# A minibinder against plastocyanin

The target was plastocyanin from Betaproteobacteria.

Target sequence: MRPLSRVSPRHLVRRLVAAGCTALSVVWAPNLPAQDRAVTTIDSDGVQRIAIVGGSYFFRPDRILAKAGQPLHLIVRMEEGIVPHRFVLDGPDGKPVADIELATTPKTVQIDLPPGRYSYTCPNRLLMFKSHRERGMSGTLEIRN

Starting binder sequence: LEREYRREYRRLYRRFARFVRQEPIGAQYREIQEMAQQARQQGASQQYLQQIDQLEQQLEQVVMRFYSQYIRREMRRFERRLRRQ

A model of the two together, with the target as the first chain:
């Protein structure tokens, strides 16, 4: 039989349904978020540096405290995966101040921003499902004096 | 050439999207959405609404696994075709 590894949508659908039913019986983990918080330090060159890793559907760390008046470098990447992710940093007024498409290779976002509470999210969505932000792919950056 | 990879990825994404909107995945998704809408109209508790959302998350996880398998397979096939040219 010539396999229709790509031709049998009904066959693929039956596999999806079977897997869904089995998967539904498995997971009742408590949903307390494992939050990963960080406080930056000022490096010997005067720069604060912090790595942020994105994945489905998280940023780690998801809460950052940084000092105002010193340069801040965010080193952002995503873990390996097929689903595309973005890092969108919004100011306290809700306007974006950075918007980066993530890759497994780190990218540096250099920050010179006033004290305030900033947020970062991934606004992407897979198909008809809720956005990654709605799934909790978000974090906060607080810049204090 | 990077333009051709992006075009092929979008084509495969749309093809997969049409597939999952059909039975039975599409029907399961619509049932979950109808259940959530009815619950909100009836003033259901946040706990009950969260249980419905957990069903959607489980369906999404299943779809995510098949999506990853499909995209990896089809992009490898596309790459092999390009090498033959």
């Amino acid at each position: 039989m010539r396999p229709l590894s790509r031709v049998s949508p009904r066959h693929l659908v039956r596999r999806l349904v079977a897997a869904g039913c089995t998967a539904l019986s498995v997971v009742w983990a408590p949903n307390l978020p494992a939050q990963d918080r960080a406080v930056t330090t000022i490096d010997s060159d005067g720069v604060q540096r912090i790595a942020i890793v994105g994945g489905s559907y998280f940023f780690r760390p998801d809460r950052i405290l940084a000092k105002a008046g010193q340069p801040l470098h965010l080193i952002v990447r995503m873990e390996e995966g097929i689903v595309p992710h973005r890092f969108v940093l919004d100011g306290p007024d809700g306007k974006p101040v950075a918007d980066i498409e993530l890759a497994t290779t780190p990218k540096t976002v250099q920050i010179d921003l006033p004290p305030g509470r900033y947020s970062y999210t991934c606004p992407n969505r897979l198909l008809m499902f809720k956005s990654h932000r709605e799934r909790g792919m978000s974090g906060t950056l607080e810049i204090r004096n | 050439l990077e333009r051709e990879y992006r075009r092929e990825y979008r084509r495969l994404y749309r093809r997969f999207a049409r597939f999952v909107r059909q039975e039975p995945i599409g029907a399961q998704y619509r049932e979950i959405q109808e259940m959530a809408q009815q619950a909100r109209q009836q003033g259901a508790s946040q706990q009950y609404l969260q249980q419905i959302d957990q069903l959607e998350q489980q369906l999404e996880q299943v779809v995510m696994r098949f999506y990853s398998q499909y995209i990896r397979r089809e992009m490898r096939r596309f790459e092999r075709r390009l090498r033959r040219q």

All structures and effects described here were computed, and none was measured by experiment.

## Around target Phe129 and Arg135

The first mutant was Y9L+L59S. In the starting binder, Tyr9 of helix 1 grazed target Ile82 and Pro84, while Leu59 of helix 3 packed against target Phe129. The pair was predicted to be unfavorable for binding, and the starting design remained the parent. No reliable pose emerged. Serine probably covered the phenyl ring poorly, though either swap could have been responsible.

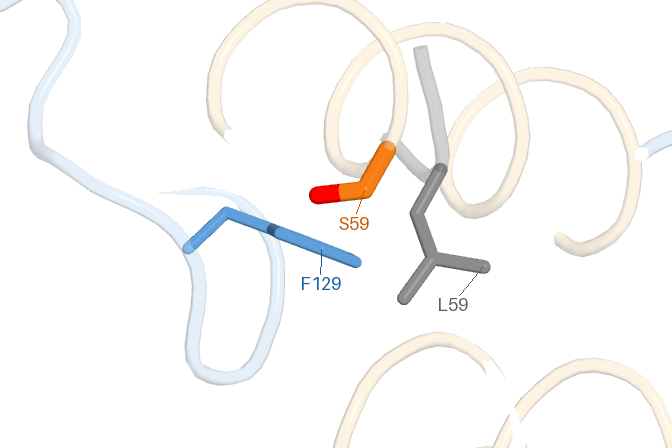
L59S beside target Phe129, with the old side chain gray, the new one orange and target residues blue. Each close-up shows one of several predicted models, with close polar atoms joined by dashes; the discussion ignores those that don't recur across predictions.

In Y29W+E31R, both swaps lay in helix 2. Tyr29 had packed against target Met128 and Phe129 and hydrogen-bonded to the Met128 backbone; Glu31 had no lasting contact. According to the prediction, this mutant bound better, and it became the parent. Trp29 kept the packing without the hydrogen bond, and Arg31 stayed free. In the shifted pose, binder Tyr13 gained target Leu126, and binder Met64 met Phe129 as binder Glu56 left it. The broad indole may have suited this hydrophobic patch, but its effect was not isolated.

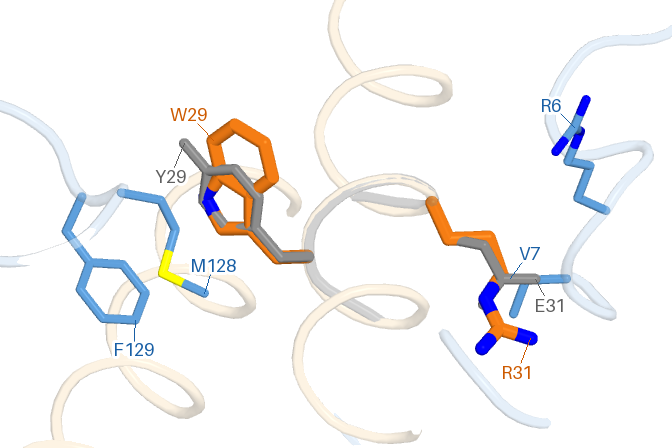
Y29W+E31R with target Arg6, Val7, Met128 and Phe129.

Q54Y+E56P altered helix 3, where Gln54 had no steady partner and Glu56 formed salt bridges with target Lys130 and Arg135. Predicted affinity fell sharply, and the parent was kept. The mutant could not be placed with confidence. Proline removed the charge and, lacking a backbone NH, probably disturbed the helix.

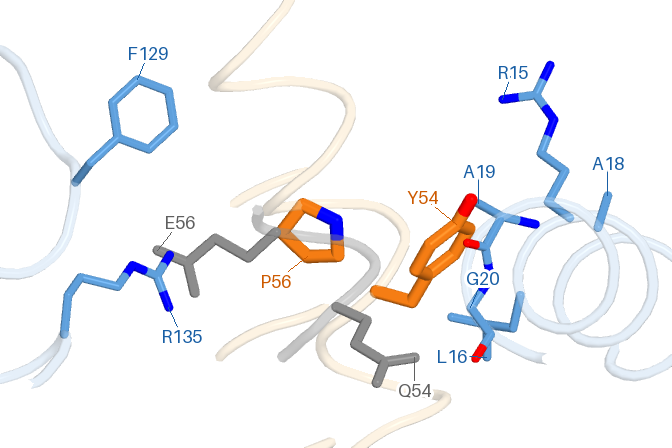
Q54Y+E56P with target residues including Phe129 and Arg135.

A17R+D53M replaced Ala17, which brushed target Leu127, and Asp53, which paired with target Lys130 and Arg135. The combination was computed to be neutral for binding and was not retained. Arg17 packed against Leu127, whereas Met53 found no partner, and binder Glu56, Gln57 and Glu60 each gave up an interaction. The new packing may have offset these losses.

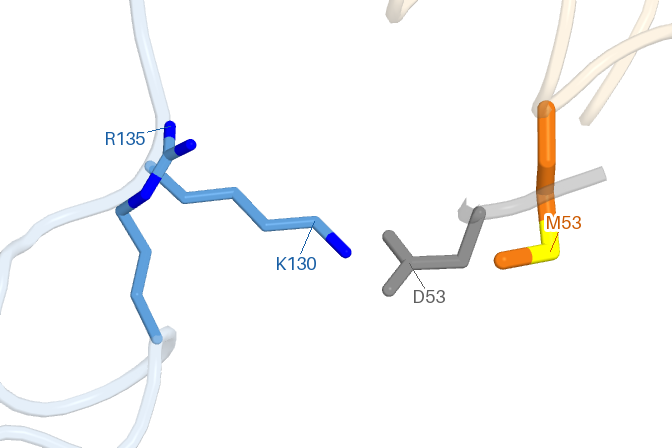
D53M with target Lys130 and Arg135.

E60L+S68D changed Glu60, which lay against target Tyr57 and Phe129, hydrogen-bonded to that tyrosine and formed a salt bridge with target Arg135. Ser68 only skimmed target Ile82. The mutant was predicted to bind far worse than the parent and was discarded. Its pose was uncertain. Leucine could supply neither polar interaction, a plausible cause, although Asp68 might have contributed.

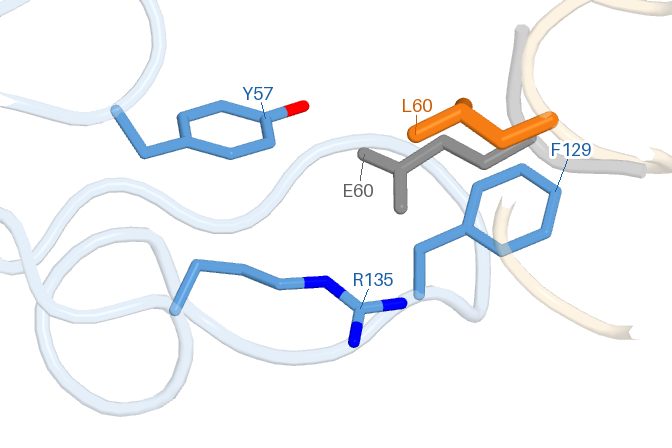
E60L with target Tyr57, Phe129 and Arg135.

## The rim and the target's N-terminal segment

I25W enlarged a helix 2 residue that had only faint contact with target Met128. With tryptophan in place, modelled affinity rose, and the mutant became the parent. The pose shifted, yet Trp25 had no steady target contact and binder Met64 lost its packing on target Phe129. The contacts did not explain the gain.

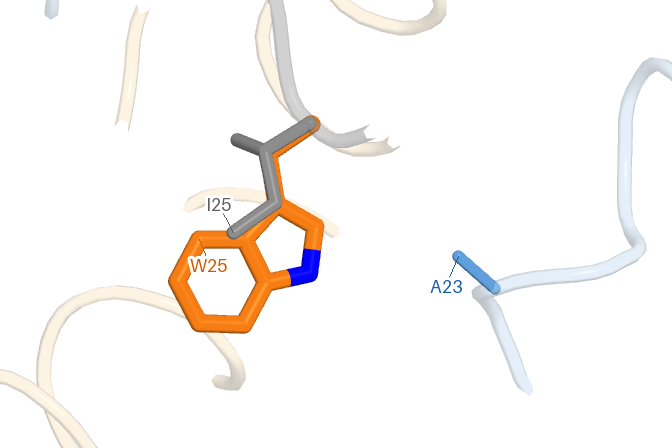
I25W near target Ala23.

Y9N+Q58R removed Tyr9, by then hydrogen-bonded to the backbone of target Ile82, and Gln58, which grazed target Leu24 and Val27. The pair was predicted to be unfavorable and was dropped. Asn9 made no lasting contact and Arg58 merely brushed target Ala23. Binder Phe19 and Pro24 gained packing on the target's N-terminal segment, but binder Glu56 lost its bridge to target Lys130 and binder Arg72 left Ile82. Asparagine was perhaps too short to reach the backbone as tyrosine had.

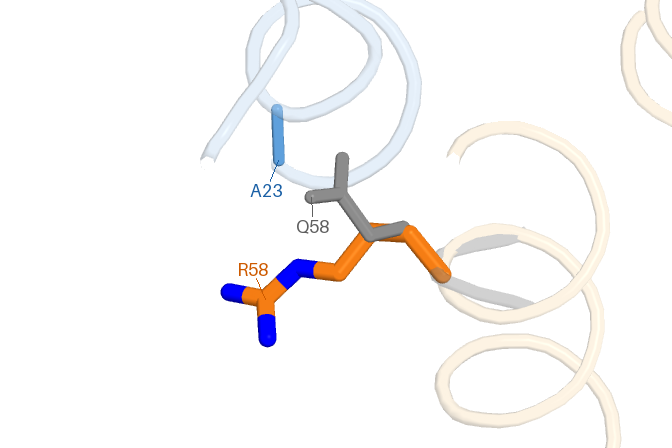
Q58R near target Ala23.

Q58M changed the same lightly engaged glutamine alone. In the prediction, it bound about as well as the parent, which was retained. Met58 just reached target Val27, while binder Met64 and Phe66 gained packing on target Phe129 and Leu16, respectively. Position 58 appeared too peripheral to matter much.

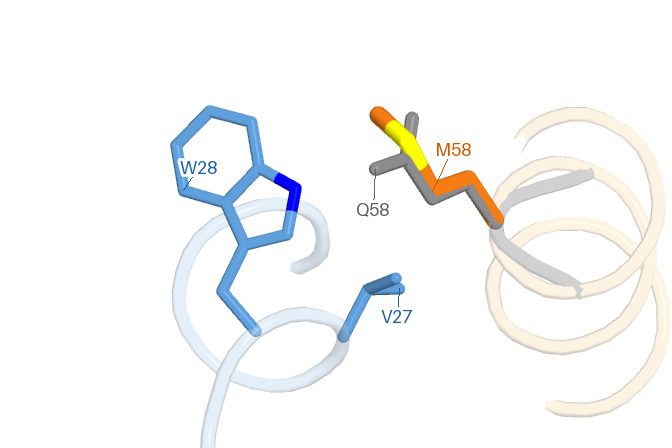
Q58M with target Val27 and Trp28.

## The target loops around Ile82 and Leu127

E56N replaced the glutamate that formed a salt bridge with target Lys130. Predicted affinity fell, and the swap was rejected. Asn56 had no steady partner, and the binder adopted a different pose. The shorter, uncharged amide apparently could not hold the lysine, suggesting that the ion pair helped orient helix 3.

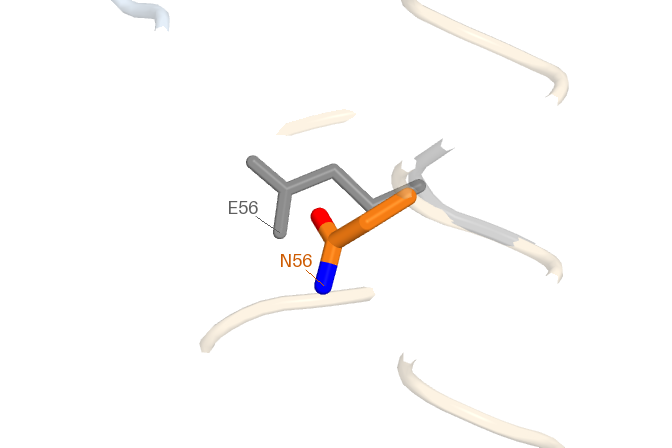
E56N on helix 3 of the binder.

I71E put a charge where isoleucine had packed against target Ile82. It was neutral for computed binding, so the parent stood. Glu71 made no stable contact, and binder Arg72 also left Ile82. Binder Glu56 traded its bridge to target Lys130 for one to Arg135, adding a hydrogen bond to the Lys130 backbone and packing on target Phe129. This rearrangement may have compensated.

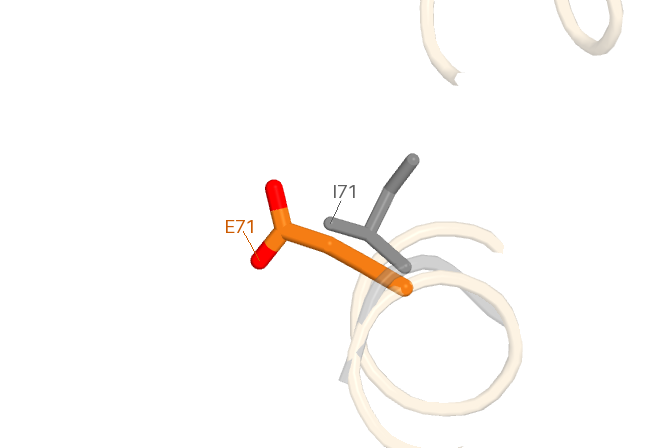
I71E on helix 3 of the binder.

F16A removed a helix 1 ring that rested on target Leu127. The mutant was predicted to bind worse than the parent and was set aside. Ala16 no longer engaged the target, and new packing of binder Tyr9 on target Pro84 and binder Tyr67 on target Leu126 did not make up the loss. A methyl group was probably too small to cover the leucine.

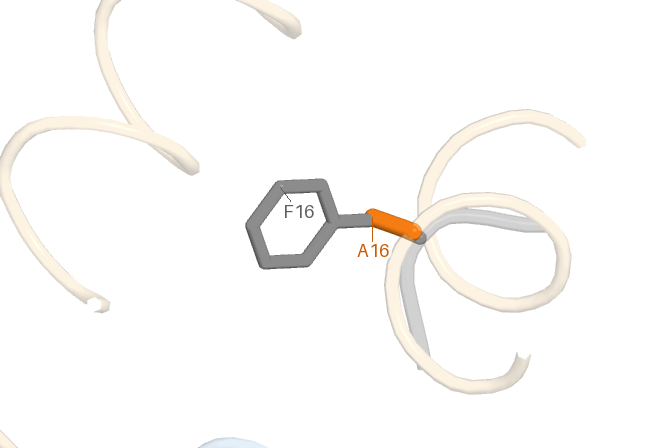
F16A on helix 1 of the binder.

W29Y+M64E reverted Trp29, which lay on target Met128 and Phe129, and replaced Met64, loosely surrounded by target Tyr57, Val83, Leu126, Leu127 and Phe129. Modelled affinity dropped steeply, and neither swap was kept. Tyr29 recovered its backbone hydrogen bond, while Glu64 hydrogen-bonded to Tyr57 and pressed against Val83 and Leu126. Stripping water from a carboxylate in such nonpolar surroundings probably cost more than the new bonds repaid, though the reversion may have added to the loss.

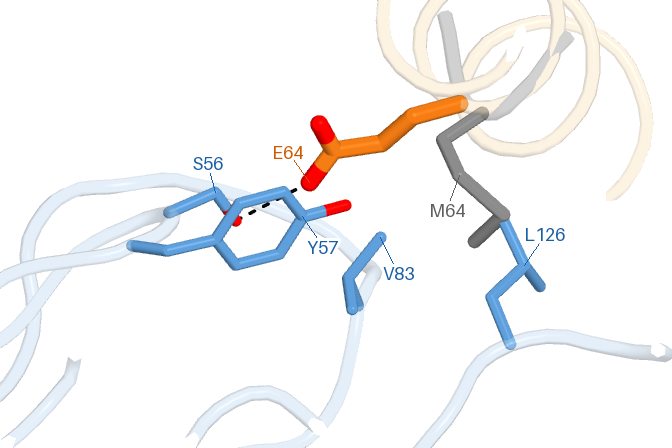
M64E with target Ser56, Tyr57, Val83 and Leu126.

Q54I+S68D exchanged Gln54, in faint contact with target Trp28, and Ser68, which skimmed target Ile82 and Val83. The pair was predicted to be favorable and became the parent. In the shifted pose, Ile54 had no steady contact and Asp68 packed against Ile82. Neither swap could be credited alone, but tolerance of Asp68 here pointed to Leu60 as the likelier liability in E60L+S68D.

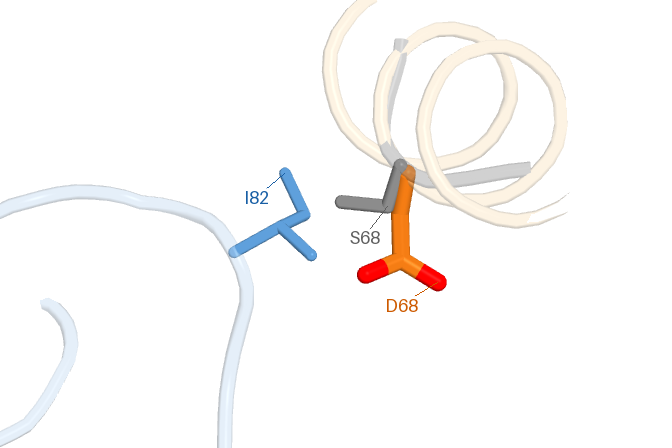
S68D beside target Ile82.

Y67F removed the hydroxyl from a ring packed against target Ile82. According to the prediction, the mutant bound better, and it was carried forward as the parent. Phe67 kept the same contact. The hydroxyl had made no hydrogen bond to the target, so a wholly nonpolar ring probably suited the isoleucine better.

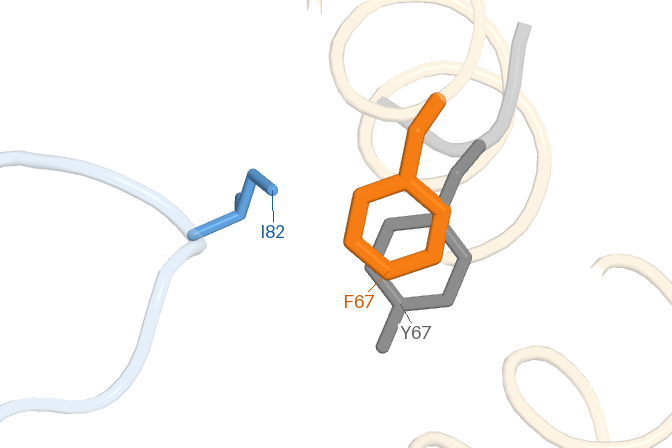
Y67F beside target Ile82.

## The binder's loop and tail

Q22Y altered a loop residue that grazed target Arg10. Predicted affinity held, and the parent was unchanged. Tyr22 found no steady partner, so its ring presumably buried little surface.

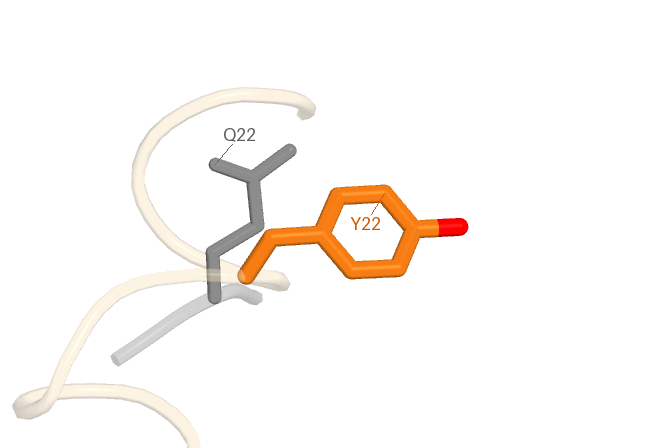
Q22Y in a loop of the binder.

R81Q removed a charge near the end of helix 3, where the arginine had no lasting target contact. The swap was neutral in the model and was not adopted. Gln81 was equally unengaged, as expected outside the interface.

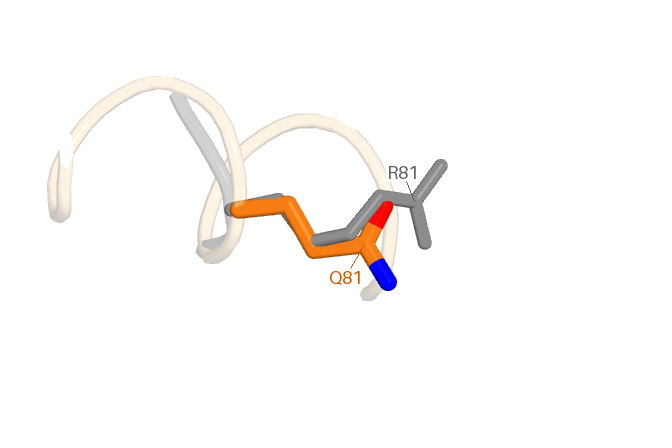
R81Q on helix 3 of the binder.

## Target Tyr57, Leu127 and the basic patch

E60W replaced the glutamate that hydrogen-bonded to target Tyr57, packed on it and Phe129, and paired with target Arg135. The mutant was predicted to bind far worse, and the parent was kept. Trp60 packed against the same residues but made neither polar interaction. Binder Asp53 also lost its bridge to Arg135, although binder Glu56 gained one, and binder Phe19 and Trp25 lost packing on target Pro9 and Val13, respectively. As with leucine, nonpolar surface seemed a poor substitute for the carboxylate.

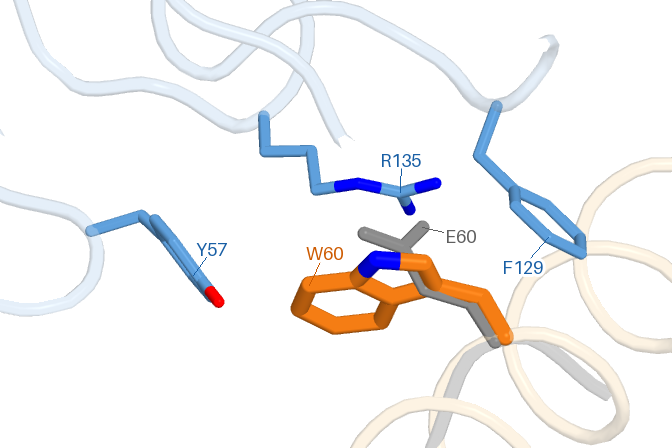
E60W with target Tyr57, Phe129 and Arg135.

F16I+F66R removed Phe16, which lay against target Pro9 and Leu127, and Phe66, which packed on target Leu16. Computed affinity fell sharply, and the mutant was discarded. No dependable pose was found. Isoleucine probably filled the space less well than a ring, and arginine brought charge to a nonpolar contact, but their shares could not be separated.

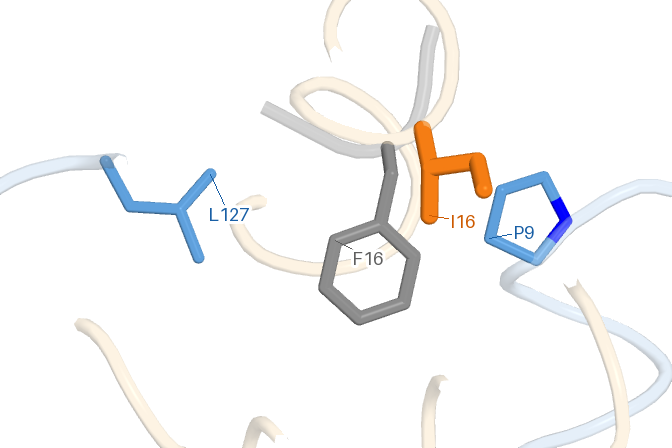
F16I with target Pro9 and Leu127.

D53G+Q69F replaced Asp53, paired with target Lys130 and Arg135, and Gln69, which brushed target Leu16. The pair was predicted to be unfavorable and was not kept. Neither new residue engaged the target. Binder Met64 and Phe67 gained target Leu126, while binder Gln57 and Leu59 lost target Arg135 and Phe129, respectively. Since the mutant containing Met53 had been tolerated, glycine's tendency to loosen helices may have compounded the lost charge; Phe69 could not be excluded.

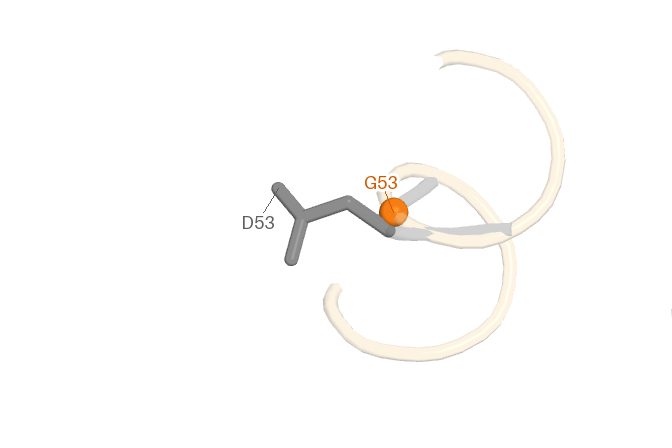
D53G on helix 3 of the binder.

## The whole interface

The best design carried I25W, Y29W, E31R, Q54I, Y67F and S68D. It was predicted to bind far better than the starting binder, with a confidently modelled interface.

Final binder sequence: LEREYRREYRRLYRRFARFVRQEPWGAQWRRIQEMAQQARQQGASQQYLQQIDILEQQLEQVVMRFFDQYIRREMRRFERRLRRQ

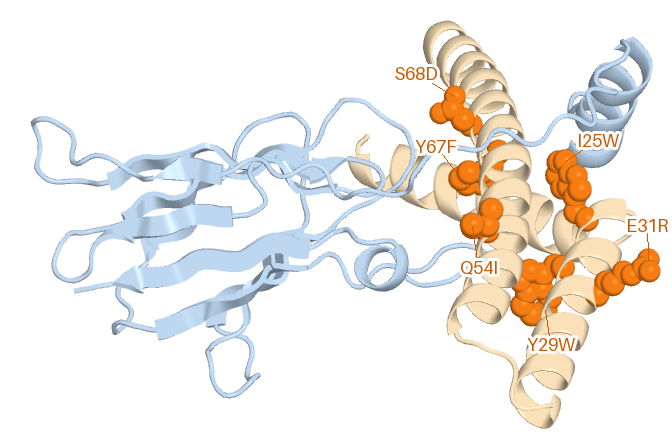
The final complex, with the target pale blue, the binder pale orange and side chains that differ from the start as orange spheres.

The predictions favored hydrophobic cover for target Leu126 to Phe129, supplied by binder Tyr13, Phe16, Val20, Trp29, Leu59 and Val63, with uncharged Met64 nearby. At target Ile82, they favored phenylalanine over tyrosine at binder position 67, and Tyr9 reached the backbone. Binder Trp25, Phe19, Phe66 and Tyr70 lay against the target's N-terminal helical segment in the final model.

Beside these nonpolar surfaces, the predictions favored acids facing target Lys130 and Arg135: binder Glu60 above all, which also hydrogen-bonded to target Tyr57, then Glu56 and, less certainly, Asp53. They disfavored a hydrophobic residue at binder position 60 and a small one at 16. On the weaker evidence of paired swaps, they also argued against charge at 64 or 66 and against proline or glycine within helix 3. Binder positions 22, 58, 71 and 81 tolerated substitution but offered no predicted gain on their own.